# Substitutions in a minibinder against RsmD

The target was 16S rRNA (guanine(966)-N(2))-methyltransferase RsmD from a Clostridiaceae bacterium.

Target sequence: MTRIISGKAKGVRLLGLPGDKVQPTAGRTKEALFSILSSRQISGAFLDLFSGSGQIGLEAASRHFRPVVLIENSRAAQRVIRRNIENTKLNDDVTLLCSNVNKALAKLNDSGQKFDVAFMDPPWKLAIDYFHKLAQPISELLNSEGLLILEHHKNVESPETVTVLEYLNSCKYGSAMLSFYKKAVV

Starting binder sequence: MKSASEKRARRIAELRKQLRALQRALRKAQSNVKKLGDYRKIDKQFARQFRKLRRQLREVRAQ

This is the structural model for those sequences.
């Protein structure tokens, strides 16, 4: 169980999912992510593709990212997200899409919504496969200076940058690695 | 006598056209994928071509 670290909902407790890590490294990874975004003065629209309990997306909303879109397919996780939205009072900043990621990305693309940051923390055993599956539709949803951030296990090599997304760098935090990509130049 | 600047701009435009065509081809190839692992395979199949075209584009822009 963690708390919002900064912004308009600072200090509010967030409910977790059963089986979530009890290790504090998850909180360290969240703090590191937003420290990097802040130091680079990145703001605007935020997409959380595998939202879980909403930890990352709700932190973004608290830190004045707007709009924030959360994608989550699990009904149990959706219930937790709704409770966390209520407790943080971030209702006006956050939209939850209750569908699988493919349908959600298609819907967002049809709406014309673009994003400055897309964050994905898929199941770590499948993280690289999901990166390759979703790279194309995510790149179409990014603004020209937008970033995709992939969370994966530190021992897994970061995906190649030779497609529609260009690898920038990675940072390690405990057992996790954050890999940063920008929209590839054309 | 055409300027070197005009030749460079034409080459840049041609390389960008080829990159956009390659992106469309990748999107089409992945639209028919049924297995999650096959997205990675297709992406890798295109990787060399993207790398080559982007290298050429960087070289022309540095002239």
């Amino acid at each position: 169980m963690t708390r919002i670290i900064s912004g308009k909902a600072k200090g509010v407790r967030l409910l977790g999912l059963p089986g979530d890590k009890v290790q504090p490294t998850a909180g360290r990874t969240k703090e590191a992510l937003f420290s990097i975004l802040s130091s680079r003065q990145i703001s605007g629209a935020f997409l959380d593709l595998f939202s879980g309990s909403g930890q990352i997306g709700l932190e973004a909303a608290s830190r004045h990212f707007r709009p924030v879109v959360l994608i989550e397919n699990s009904r149990a996780a959706q219930r937790v997200i709704r409770r966390n939205i209520e407790n943080t009072k971030l209702n006006d900043d956050v939209t939850l899409l209750c569908s699988n990621v493919n349908k959600a990305l298609a819907k967002l693309n049809d709406s014309g919504q673009k994003f400055d940051v897309a964050f994905m923390d898929p199941p770590w055993k499948l993280a690289i496969d999901y990166f390759h599956k979703l790279a194309q539709p995510i790149s179409e949803l990014l603004n020209s200076e937008g970033l995709l951030i992939l969370e994966h296990h530190k021992n897994v090599e970061s995906p190649e940058t030779v497609t529609v997304l260009e690898y920038l760098n990675s940072c390690k935090y405990g057992s996790a690695m954050l890999s940063f990509y920008k929209k590839a130049v054309v | 006598m055409k300027s070197a600047s005009e030749k460079r701009a034409r080459r840049i435009a041609e390389l960008r056209k080829q990159l956009r065509a390659l992106q469309r081809a990748l999107r089409k190839a992945q639209s028919n994928v049924k297995k999650l692992g096959d997205y990675r395979k297709i992406d890798k199949q295109f990787a060399r071509q993207f790398r080559k075209l982007r290298r050429q584009l960087r070289e022309v822009r540095a002239q």

All structures and binding outcomes here were predicted by computer, and none was measured.

## Round 1

Together, R16->F, Q23->M and L36->H were predicted to be severely damaging. In binder helix 1, R16 had hydrogen-bonded to the backbone of target V186, and Q23 had rested on target V164. In helix 2, L36 had nestled among target L126, D129, Y130 and K133. A polar ring may suit that pocket less than leucine, but the variant could not be placed reliably, and no single substitution could be blamed. The starting design remained the running best.

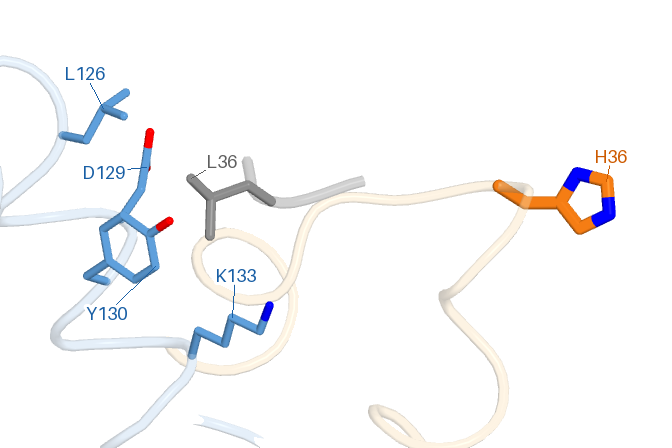
L36->H overlaid on the earlier pose near target L126, D129, Y130 and K133, with the old side chain gray, the new one orange and target residues blue. These views use one predicted model apiece and draw its polar contacts as dashes; the text counts only contacts that most of the models share.

## Round 2

A4->P, L19->I and N32->K, all in helix 1, were predicted to be beneficial and were carried forward. Binder positions 4 and 32 had no lasting target contact before or after, and I19 lay against target V186 as leucine had. Elsewhere, binder R51 gained a salt bridge to target E160, and binder R54 settled against target E166. Those indirect gains may have helped, though the credit could not be divided.

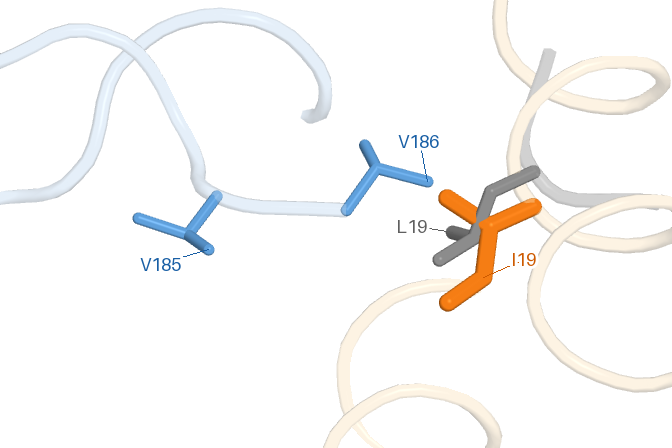
L19->I beside target V185 and V186.

## Round 3

Q30->H, in helix 1, was predicted to be advantageous and joined the running best. Glutamine had grazed target H132 and Q136, while histidine only grazed H132. The contacts did not explain the improvement.

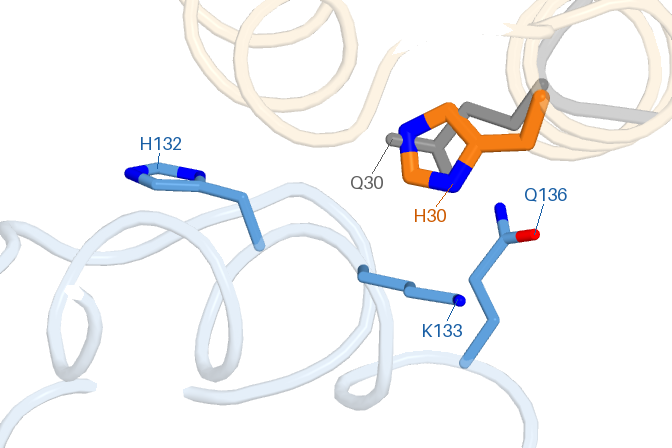
Q30->H near target H132, K133 and Q136.

## Round 4

The prediction for Q23->Y, D43->Q and R54->F was strongly deleterious. In the running best, Q23 had hydrogen-bonded to the backbone of target T163. On helix 2, D43 had hydrogen-bonded to target H132 and touched target V162, while R54 had paired with target E166. No dependable binding mode emerged, so the effects of added bulk and altered polar contacts could not be separated. The set was discarded.

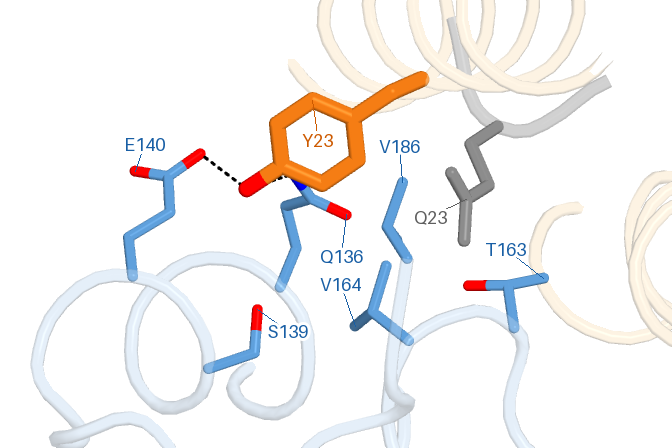
Q23->Y with target Q136, E140, T163 and V164 nearby.

## Round 5

R27->K with R51->Y was predicted to be damaging, and neither was kept. On helix 1, K27 preserved arginine's contact with target Q136 and its salt bridge to target E140. On helix 2, Y51 exchanged the salt bridge to target E160 for packing and a backbone hydrogen bond at target T161. Losing that charge pair is a plausible cause, although neither substitution was tried alone.

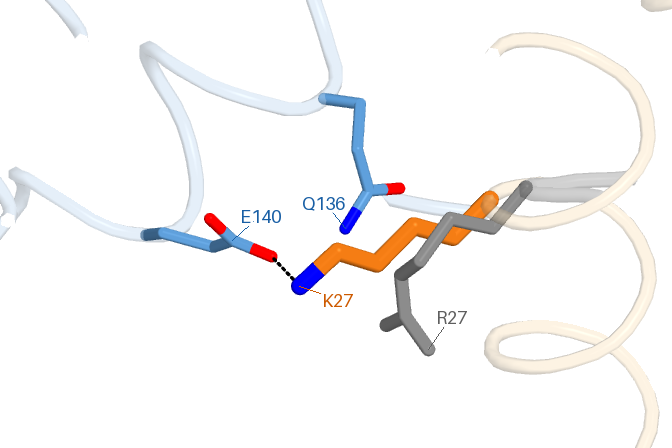
R27->K beside target Q136 and E140.

## Round 6

On its own, H30->T was predicted to be highly deleterious. Threonine lost histidine's light touch on target H132. Binder L22 gained contact with target T163, but binder R51 lost its salt bridge to target E160. This suggests that a peripheral residue can influence how distant parts of the binder sit. H30 stayed.

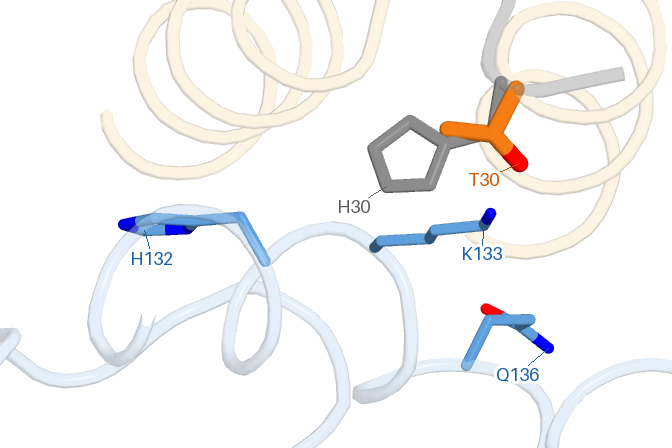
H30->T near target H132, K133 and Q136.

## Round 7

L36->M was predicted to be damaging. Methionine still met target D129, Y130 and K133 but no longer reached L126. Binder Q23 also lost its hydrogen bond and packing at target T163, while binder A47 gained contact with target V162. Branched leucine probably filled the pocket better than the more flexible methionine, and it was retained.

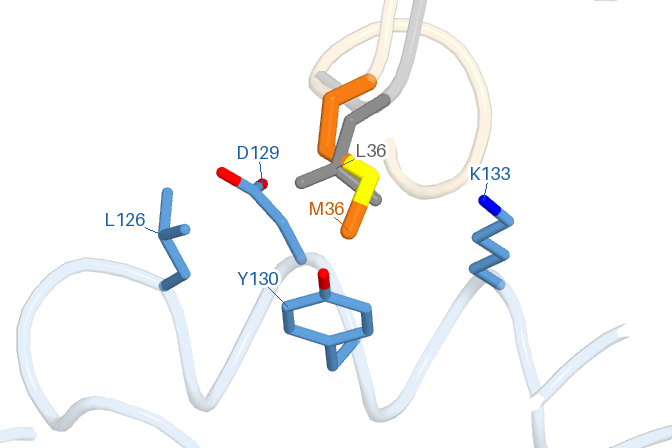
L36->M among target L126, D129, Y130 and K133.

## Round 8

Combining R20->K, R40->K and F50->W was predicted to be severely deleterious. R20, on helix 1, had only brushed target V186. On helix 2, R40 had lain along target I128 and H132 and paired with target D129, while F50 had covered target T161, V162 and T163. Lysine's shorter reach or tryptophan's bulk might have been responsible, but the modelled complex was too uncertain to tell. The running best was unchanged.

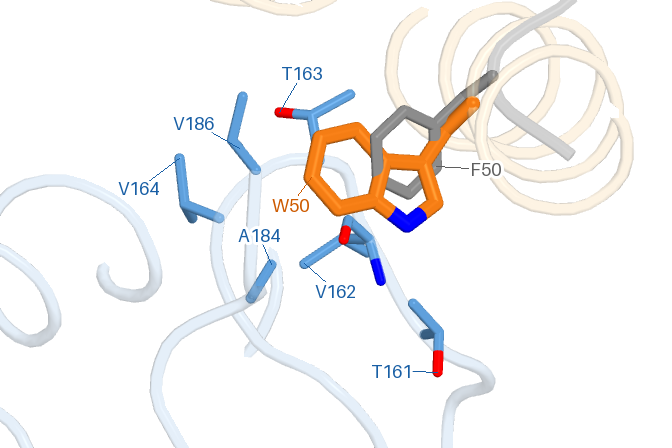
F50->W overlaid on the earlier pose, near target T161 through V164.

## Round 9

Y39->F, D43->Y and R54->E, all in helix 2, were predicted to be very damaging and were dropped. Binder Y39 had leaned on target H132 and K133. The set removed its hydroxyl, put a large ring in place of the aspartate bonded to target H132, and reversed the charge facing target E166. Crowding and repulsion are reasonable guesses, with no trustworthy pose to confirm them.

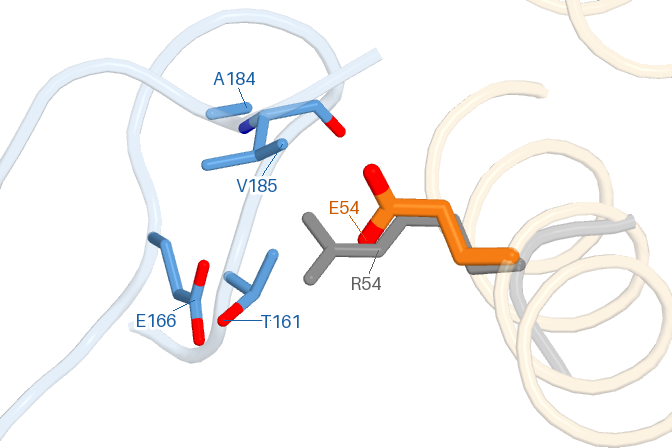
R54->E overlaid on the earlier pose, near target T161, E166, A184 and V185.

## Round 10

The single substitution F50->E was predicted to be strongly deleterious. Phenylalanine had spanned target T161 through T163, whereas glutamate reached only T163. Binder R51 and R54 lost their salt bridges to target E160 and E166, although R54 found the backbone of target V185. A carboxylate probably made a poor replacement for a broad nonpolar ring on a loop flanked by acidic residues. F50 remained.

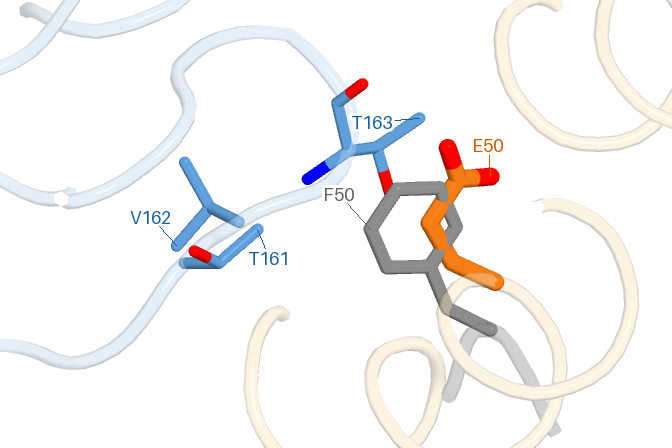
F50->E beside target T161, V162 and T163.

## Round 11

Pairing D43->Q with F50->I was predicted to be severely damaging, so neither was adopted. The variant had no convincing placement on the target. The longer, neutral glutamine may have disturbed the hydrogen bond to target H132, and isoleucine may have covered less of target T161 through T163. D43->Q had also been part of round 4, again with other substitutions.

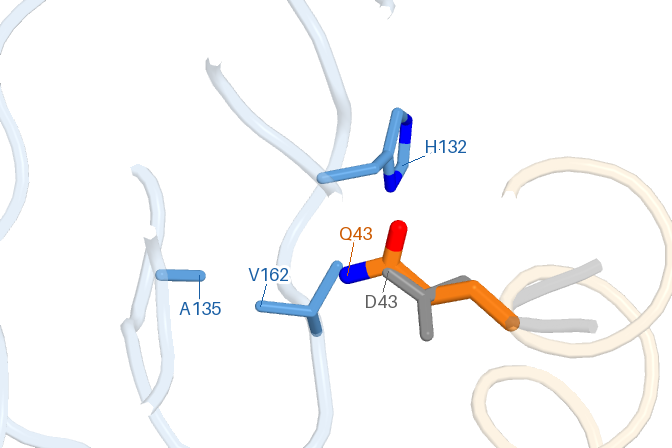
D43->Q overlaid on the earlier pose, near target H132, A135 and V162.

## Round 12

For R20->E with Y39->L, the predicted effect was highly deleterious, and the running best stood. The first reversed a charge at the edge of the interface near target V186, and the second removed the ring lying against target H132 and K133. Either could have mattered, since the new contacts could not be established.

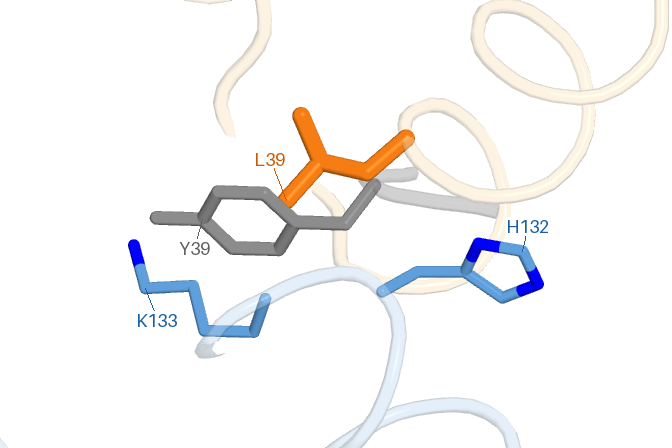
Y39->L beside target H132 and K133.

## Round 13

R16->I, D43->L and F50->Q were predicted to be very damaging and were set aside. Aliphatic side chains could not reproduce the side-chain hydrogen bonding available near target V186 and H132, and glutamine offered target T161 through T163 less nonpolar surface. These remain chemical inferences, because the binder's position was unresolved.

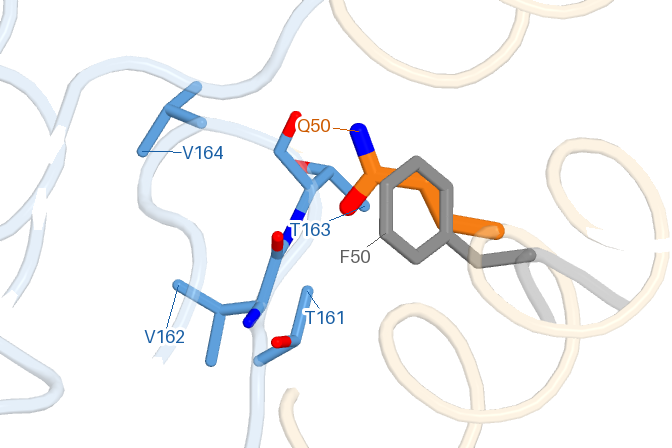
F50->Q overlaid on the earlier pose, near target T161 through V164.

## Round 14

Q23->I with R54->I was predicted to be advantageous, and this became the running best. Binder I23 gave up glutamine's hydrogen bond to target T163 and rested on target V164. Binder I54 traded the salt bridge for packing against target V164, E166 and A184.

Nearby, binder F50 moved from target V162 to V164, binder L26 gained target Q136, and binder R51 gained target T161. Binder R16 lost its hydrogen bond to target V186. A hydrophobic cluster around target V164 apparently outweighed the lost polar contacts, though neither isoleucine was tested separately.

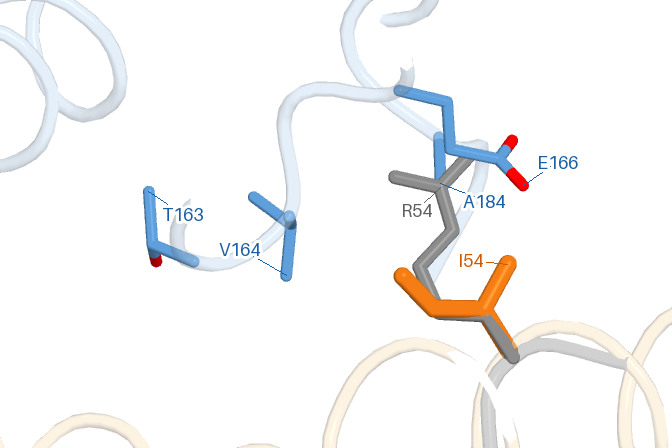
R54->I near target T163, V164, E166 and A184, with the old binder overlaid on the new pose.

## Round 15

In helix 2, L36->V, D43->T and A47->N were predicted to be strongly deleterious. The shorter V36 lost target K133, and T43 hydrogen-bonded to the backbone of target H132. Alanine had only skimmed target T161, whereas N47 met target V162 and bonded to the backbone of target T163.

Binder I23 gained target Q136, but binder L26, R27 and I54 lost their packing on target T163, Q136 and E166, respectively. The new contacts seemingly failed to offset a poorer overall fit, and the set was dropped.

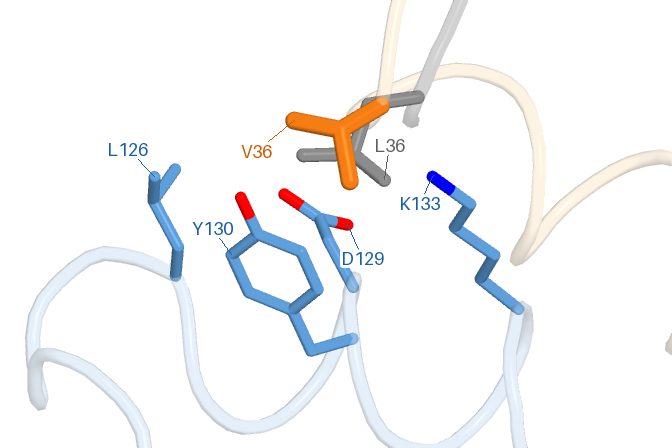
L36->V among target L126, D129, Y130 and K133.

## Round 16

I23->D, R40->K and L57->F were predicted to be severely damaging, and none was kept. The binder shifted on the target. Its D23 lost target V164, and F57, in helix 2, lost leucine's contact with target V186. Binder K40 left target I128, D129 and H132 and merely brushed target Q41.

Binder L26 and F50 also lost target T163 and V164, respectively, and binder R61 lost its hydrogen bond to the backbone of target V185. A charge in the hydrophobic cluster may have contributed to the shift.

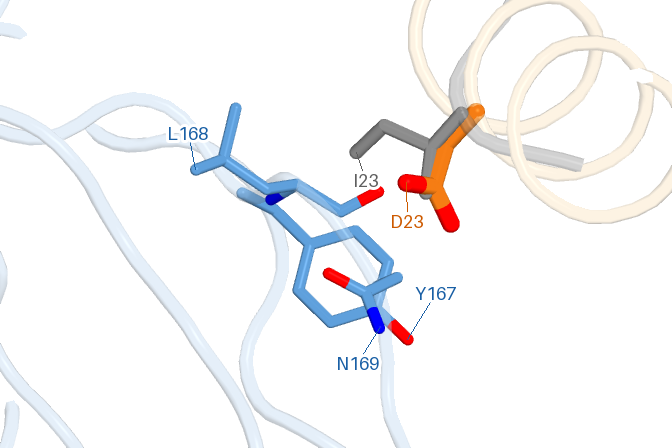
I23->D near target Y167, L168 and N169, with the old binder overlaid on the new pose.

## The final design and what the target wants

The overall best came from round 14 and was predicted to bind far better than the start. It carried A4->P, L19->I, Q23->I, Q30->H, N32->K and R54->I.

Final binder sequence: MKSPSEKRARRIAELRKQIRALIRALRKAHSKVKKLGDYRKIDKQFARQFRKLIRQLREVRAQ

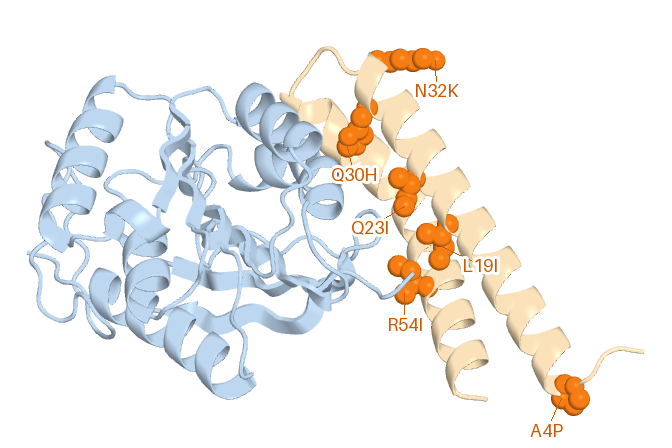
The final complex, with the target pale blue, the binder pale orange and side chains that differ from the start as orange spheres.

The predictions favored nonpolar cover over target T163 and V164, supplied by binder I23, L26, I54 and an aromatic F50. Binder R16, I19 and L57 enclosed the nearby target V186.

Along the target helix bearing H132 and K133, they favored leucine at binder position 36 and histidine at the peripheral position 30. The best design also kept the Y39 ring, the long, basic R40 and the short, hydrogen-bonding D43, although these were only ever changed alongside other positions. Binder R27, R40, R51 and R58 complemented target E140, D129, E160 and E166, respectively.

The clearest things to avoid in the binder were glutamate at 50, threonine at 30 and, less severely, methionine at 36. Combined substitutions also argued against a charge at 23, replacing D43, or losing the R51 salt bridge. Around target V164, however, the predictions favored giving up a hydrogen bond and a salt bridge for compact hydrophobic packing.